The starting design is an 81-residue minibinder that lays its three strands and first helix against indole-3-glycerol phosphate synthase, a tryptophan biosynthesis enzyme, here from an unclassified Candidatus Omnitrophota bacterium.

Target sequence: MKNFLQDIIILKRKEVDALKSKRAITEFVDSKRLLRGIRPFKKAISSGEELNLIAEIKKKSPSFKRNFFRKLDITTIANIYKAEGAKAISVLTDKKFFSGNILHINEVKRAVDMPVLRKDFIIDEYQVYESRYFGADAILLIARILSVDQIKSFMHLAKKINMDAIIEIHDEFDLEKALLSGADIIGVNNRDLETFIISMDTAYRLIPKIPKEIITISESGISTNEDIGKLRKAGVNAVLIGGAFLGADDIAGKIKEIMQ

Starting binder sequence: DESFLESYRELQERFRKIAKEYGDDNPVMMMLEDDGEVNFFYINGDEVESGSLNVDREKLEENIEKILEAFKEWLEEVRRQ

Structure prediction before any mutation:
Amino acid sequence: MKNFLQDIIILKRKEVDALKSKRAITEFVDSKRLLRGIRPFKKAISSGEELNLIAEIKKKSPSFKRNFFRKLDITTIANIYKAEGAKAISVLTDKKFFSGNILHINEVKRAVDMPVLRKDFIIDEYQVYESRYFGADAILLIARILSVDQIKSFMHLAKKINMDAIIEIHDEFDLEKALLSGADIIGVNNRDLETFIISMDTAYRLIPKIPKEIITISESGISTNEDIGKLRKAGVNAVLIGGAFLGADDIAGKIKEIMQ
Amino acid sequence: DESFLESYRELQERFRKIAKEYGDDNPVMMMLEDDGEVNFFYINGDEVESGSLNVDREKLEENIEKILEAFKEWLEEVRRQ
């Protein structure tokens, strides 16, 4: 069966291989940048008694009818997110599918003093070093596309260079991988990566199965205060929200509406 | 919410049928974002073509035909390139 997620990963592999031919991994590994600008992501999203917000910045796909999205003002959005109480910022860096750019990470970090998650398809240790080099404080490791050994290896490397890793799960099999890998942060993504169907039932089914000592994030499909209320009762530590905020005329007002 | 998921599943099923009917075996994908943006992707070798439109997410059922018609037109255009 043809799987679009596999096609994404094939293209990502080609991208990484091209990057390696242009810039050797030793330029990252030996860089003093690995030691600077560390902001503890895990602590920021798990502190206090309240549900913490990870607010996502993404550039919308080009559209003939949405010209104002061609000039995403990252500084303005990041400052709104900080002012409205976000504890961390997520940055989509995949160029081909999300119009992302890894340089946006540092742009956010210059604008606000918050930890930054790199949202991308991490499949190679090159990208783990690259992430820290460009200022990421956390990376995403998708259990659906990685083996237990890869997850362990990338988590170990991330820790060694002062990043947290979120292990993203979509079902019970992904959860088993995350637990076997020793995950300390799990993200439950309500969007199925094979069908692209979004269902909050995924969060309600999986969250009770996650050991309480593991920091838990709920992603996708969160658009109302009612959603937040249910997730708060389920005991998640944080929510990751982007599109619901960025689609509003008044972003700050939408954050207040959803998060109150 | 259950009604929304049923409409989304119908949309995805019909999207896949159109992609297969008009197909050249290149991968295509459709995603509906939280803000009502519908994104289309088409992979040809190392290149990715994308298109989008916005719909009222709360009225997804009413917009299925509009989305699918936009997809057909977009797919035909990108394949000519």

Every structure and outcome described here is computed, and none rests on a binding measurement.

The binder's Met29, Met31, Phe41 and Ile43 cover a hydrophobic surface that includes the target's Phe4, Phe97, Phe98 and Phe196. Nearby, the binder's Glu33, Asp35 and Asp46 pair with basic target residues, while its first helix rests along the target loop from Phe196 to Ser199. This design is the first baseline.

## Round 1: Position 50

The binder's Ser50, on the third strand, only grazes the target's Pro62. With Ser50→Gln, predicted binding is essentially unchanged, and the baseline stays.

The longer amide reaches the target's Ser61 and forms a hydrogen bond, but the binder's Arg9 and Glu37 lose their contacts with the target's Ile197 and Lys60. These effects may cancel, and an exposed hydrogen bond often adds little because it replaces one with water.

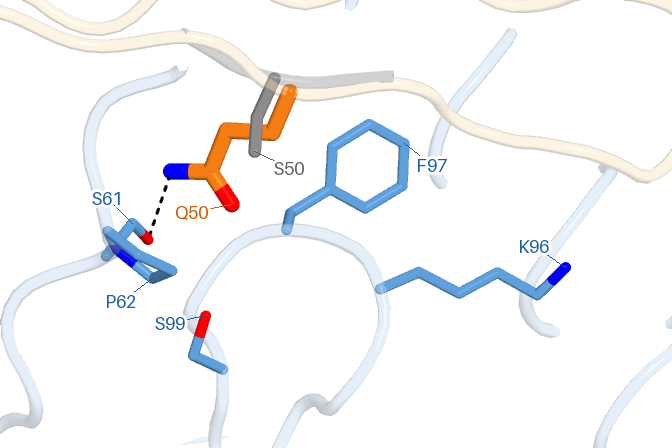
Ser50→Gln near the target's Ser61 and Pro62, with the old side chain gray, the new one orange and target residues blue. These views use one predicted model apiece and draw its polar contacts as dashes; a bond that most other predictions lack is treated as absent in the text.

## Round 2: Positions 9, 25 and 41

This round combines Arg9→Leu, Asp25→Tyr and Phe41→Asn. Arg9, in the first helix, lies against the target's Ile197, the loop residue Asp25 has no lasting contact, and Phe41, on the second strand, packs with the target's Phe4 and Phe97. Predicted binding is weaker, so the changes are dropped.

The binder can no longer be placed reliably. Putting a small polar amide into an aromatic cluster is a plausible cause, though the other changes may contribute.

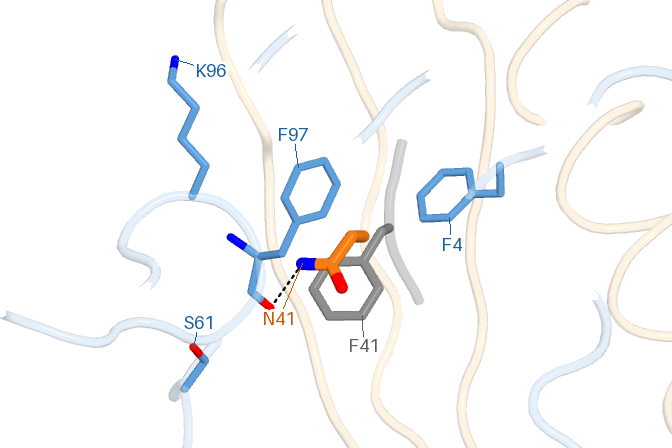
Phe41→Asn with the target's Phe4, Ser61, Lys96 and Phe97.

## Round 3: Position 26

Asn26→Glu alters a binder loop residue that has no consistent contact with the target. Computed binding goes down, and Asn26 stays.

The modelled complex becomes uncertain, and the contacts do not explain why. One possibility is that asparagine helps shape the loop carrying Pro27, which touches the target's Phe4 and Asp7.

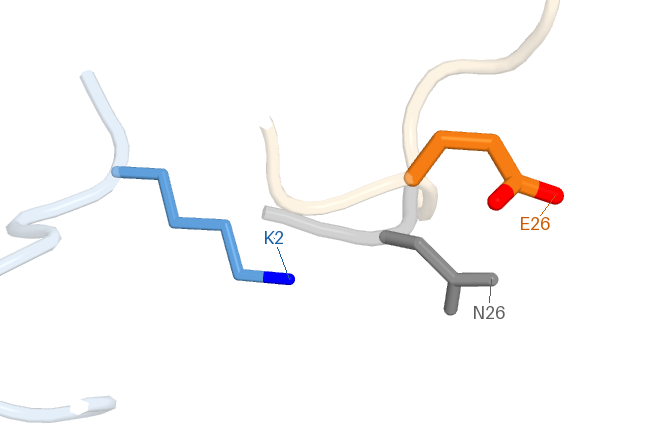
Asn26→Glu with the target's Lys2.

## Round 4: Position 57

Arg57→Met replaces a binder loop residue that just brushes the target's Ile198. Predicted binding is about the same, and the change is not kept.

Methionine finds no stable partner, and the binder's Arg9 slips off Ile197. Position 57 seems too peripheral for its charge to matter much.

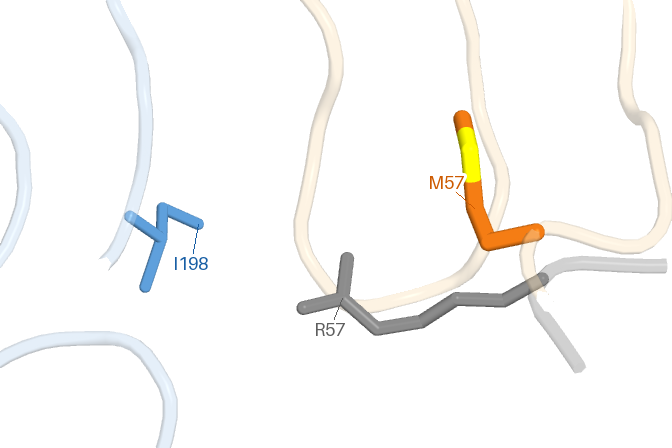
Arg57→Met with the target's Ile198.

## Round 5: Position 5

In the binder's first helix, Leu5 rests on the target's Ser199. Leu5→Phe leaves computed binding level, so the baseline holds.

The ring packs against the target's Ile197 instead, while the binder's Arg9 loses that same partner. This looks like an exchange of contacts with no net benefit.

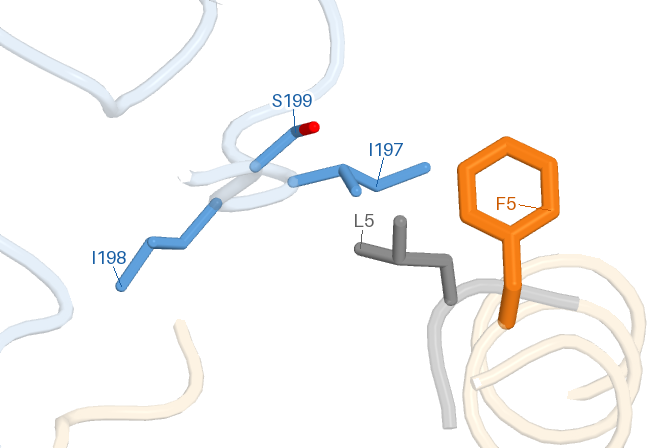
Leu5→Phe beside the target's Ile197, Ile198 and Ser199.

## Round 6: Positions 32, 33 and 35

Leu32→Asp, Glu33→Gln and Asp35→Tyr alter the end of the first strand and the loop after it. Leu32 hydrogen-bonds through its backbone to the target's Arg191, and Glu33 forms salt bridges with Lys58 and Arg191. Asp35 pairs with the target's Lys60 and lies against Gly243 and Gly247. Predicted binding is reduced, and the set is discarded.

No dependable arrangement of the complex emerges. Removing both acids from this basic patch may be responsible, but the new charge at 32 or the bulky ring at 35 could also interfere.

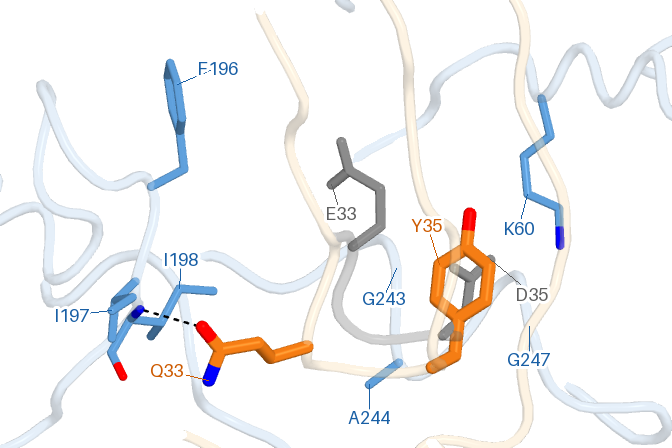
Asp35→Tyr and Glu33→Gln, with target residues including Lys60, Phe196, Gly243 and Gly247.

## Round 7: Positions 8, 28 and 41

Here the changes are Tyr8→Trp, Val28→Leu and Phe41→Leu. Tyr8, in the first helix, packs on the target's Phe196 and Ile197 and hydrogen-bonds to the Phe196 backbone. Val28, on the first strand, skims the target's Phe4, while Phe41 sits against Phe4 and Phe97. The result is weaker predicted binding, and the baseline stands.

The binder's position is too uncertain to read contacts from. Tryptophan may crowd the target loop, or leucine may fill the aromatic cluster less well than Phe41, but this round cannot separate the changes.

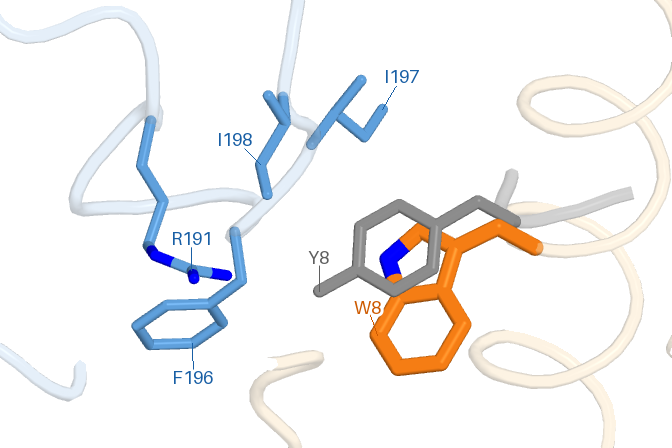
Tyr8→Trp with the target's Arg191, Phe196, Ile197 and Ile198.

## Round 8: Position 8

Tyr8→Phe removes the hydroxyl from the binder residue that packs on the target's Phe196 and Ile197 and bonds to the Phe196 backbone. Predicted binding is little changed, and tyrosine remains in the baseline.

Phenylalanine keeps only the Ile197 contact. Elsewhere, the binder's Leu5 meets Ile197, Gln12 hydrogen-bonds to the target's Thr195 backbone, and Asp34 touches its Ser220. Tyrosine's hydrogen bond therefore seems replaceable, perhaps because these contacts compensate.

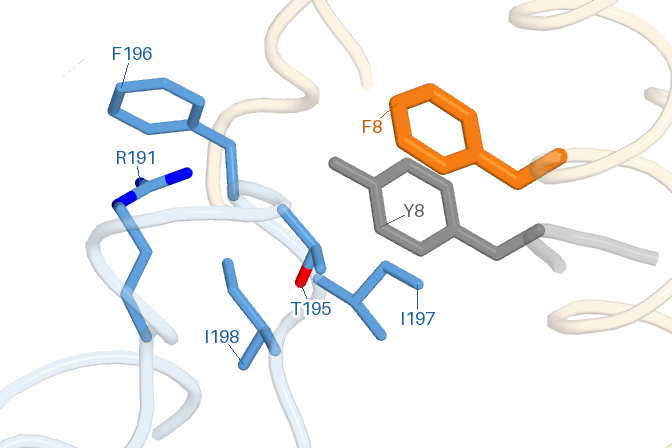
Tyr8→Phe beside the target's Thr195, Phe196, Ile197 and Ile198.

## Round 9: Positions 32, 46 and 57

Leu32→Met, Asp46→Ser and Arg57→Leu come together. Leu32 makes its backbone bond to the target's Arg191, and Arg57 lightly touches Ile198. Asp46, in a loop, has a salt bridge with the target's Lys14 and a backbone bond to Lys96. Computed binding holds steady, and none of the changes is adopted.

Met32 and Ser46 preserve the backbone bonds, which need no particular side chain, but the Lys14 salt bridge disappears and Leu57 has no regular contact. The binder's Tyr8 shifts its hydrogen bond to the Thr195 backbone, Pro27 leaves Phe4, and Met29 leaves Phe196. The Lys14 pairing appears dispensable in this combination.

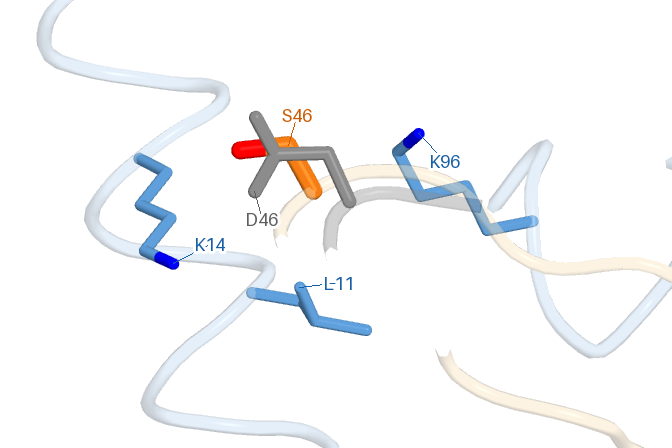
Asp46→Ser with the target's Leu11, Lys14 and Lys96.

## Round 10: Position 35

Asp35→Asn neutralizes the binder loop residue that pairs with the target's Lys60 and lies on Gly243 and Gly247. There is no clear change in predicted binding, so the baseline keeps Asp35.

Asparagine retains only the Gly247 contact, and the binder's Arg9 again leaves Ile197. The Lys60 salt bridge seems to contribute little, which suggests that losing it is not enough to explain round 6.

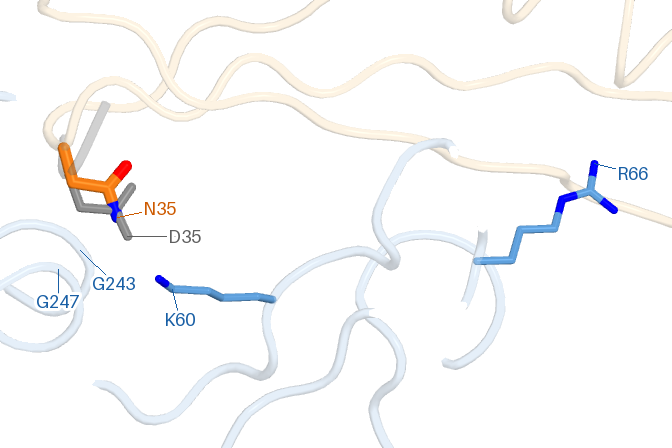
Asp35→Asn with the target's Lys60, Arg66, Gly243 and Gly247.

## Round 11: Positions 5, 41 and 43

This round makes Leu5→Met, Phe41→Val and Ile43→Met. Leu5 touches the target's Ser199 and Phe41 its Phe4 and Phe97, while Ile43, also on the second strand, nestles among Phe4, Asp7, Leu11 and Phe97. Computed binding goes down sharply, and the baseline is retained.

The prediction no longer settles on a trustworthy complex. Shrinking Phe41 while swapping a branched isoleucine for flexible methionine probably loosens the hydrophobic cluster. Each Phe41 replacement has come with weaker predicted binding, though always alongside other changes.

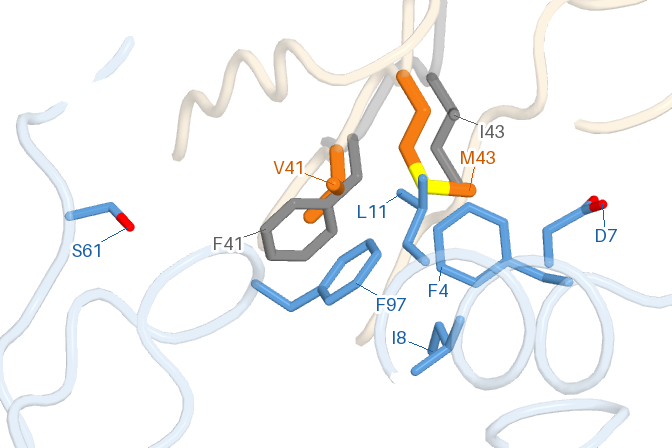
Ile43→Met and Phe41→Val, with target residues including Phe4, Asp7, Leu11 and Phe97.

## Round 12: Positions 29, 33 and 54

Met29→Ala, Glu33→Asp and Asn54→Ser each shorten a strand residue. Met29 packs on the target's Phe4 and Phe196, Glu33 pairs with Lys58 and Arg191, and Asn54 makes glancing contact with Arg66. Predicted binding is improved, and all three changes enter the new baseline.

Ala29 and Asp33 keep their predecessors' partners, Ser54 has no persistent contact, and the binder's Arg9 leaves Ile197. No new contact explains the gain. Shorter side chains may let the sheet sit closer, with less flexibility to lose on binding.

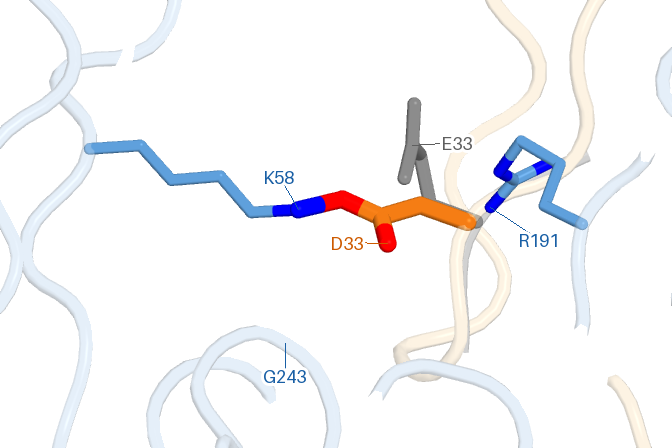
Glu33→Asp with the target's Lys58, Arg191 and Gly243.

## Round 13: Positions 28, 29 and 33

Val28→Thr is combined with two reversions, Ala29→Met and Asp33→Glu. Val28 grazes the target's Phe4, Ala29 touches Phe4 and Phe196, and Asp33 pairs with Lys58 and Arg191. Predicted binding is weaker than the baseline's, so the round 12 design stays.

All three positions keep the same partners. The result fits a preference for short side chains at 29, 33 or both, although the more polar Thr28 could also be responsible.

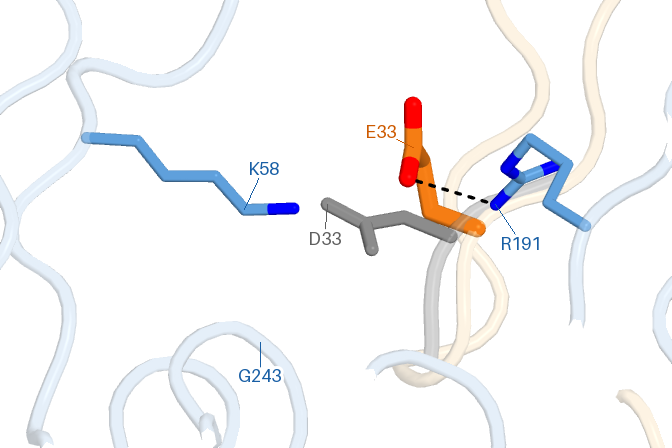
Asp33→Glu with the target's Lys58, Arg191 and Gly243.

## Round 14: Position 8

Tyr8→Gln replaces the helix residue that lies on the target's Phe196 and Ile197 and bonds to the Phe196 backbone. Predicted binding is much stronger, and the change joins the baseline.

Glutamine packs against the target's Ile197 and Ile198 and hydrogen-bonds to the Ile198 backbone. Its slim, flexible side chain may fit along this loop better than a ring, with the amide satisfying an exposed backbone group. That reading suits the lack of gain from phenylalanine and tryptophan, although both were tried on the earlier baseline.

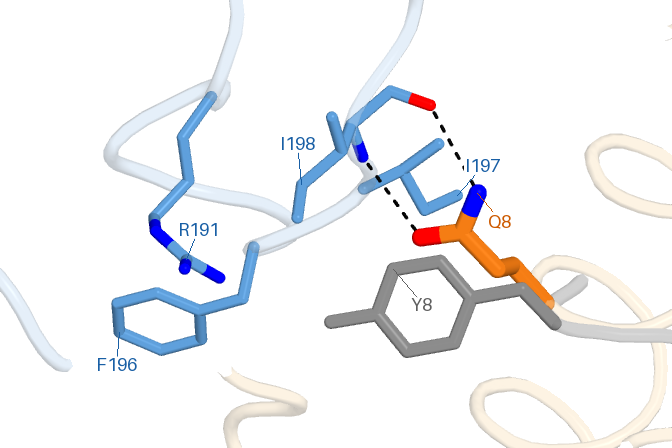
Tyr8→Gln with the target's Arg191, Phe196, Ile197 and Ile198.

## What the predictions favor

The best design carries Tyr8→Gln, Met29→Ala, Glu33→Asp and Asn54→Ser. Its interface is confidently modelled, and its predicted binding is far stronger than the starting design's.

Final binder sequence: DESFLESQRELQERFRKIAKEYGDDNPVAMMLDDDGEVNFFYINGDEVESGSLSVDREKLEENIEKILEAFKEWLEEVRRQ

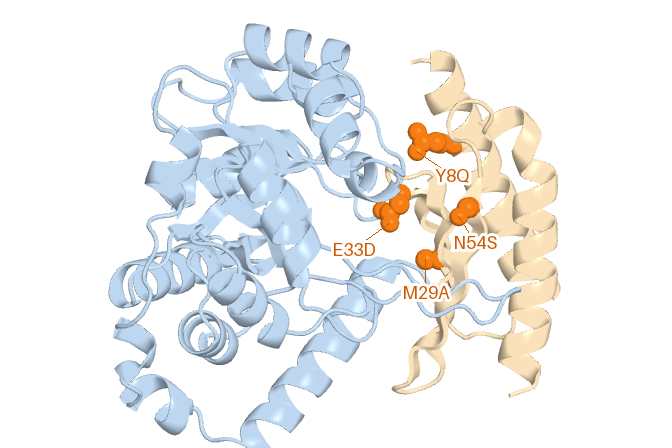
The final complex, with the target pale blue, the binder pale orange and side chains that differ from the start as orange spheres.

Compared with the start, the binder's Asp34 gains a hydrogen bond to the target's Gly221 backbone. Its second helix also joins in, with Glu73 pairing with the target's Lys65 and Trp74 packing on Phe64.

The predictions favor hydrophobic cover for the target's Phe4, Leu11, Phe97, Phe98 and Phe196, supplied by the binder's Phe41, Ile43, Met31 and a small residue at 29. They favor an acid at 33, probably the shorter aspartate, facing the target's Lys58 and Arg191. The clearest single preference is for glutamine at 8, bonded to the target's Ile198 backbone.

Binder positions 5, 50 and 57 appear tolerant, as does loss of the salt bridge at 35 or 46. Glutamate at 26 is best avoided. On the less certain evidence of combined changes, so are a smaller residue at 41, methionine at 43, a bulkier ring at 8 and loss of the charge at 33.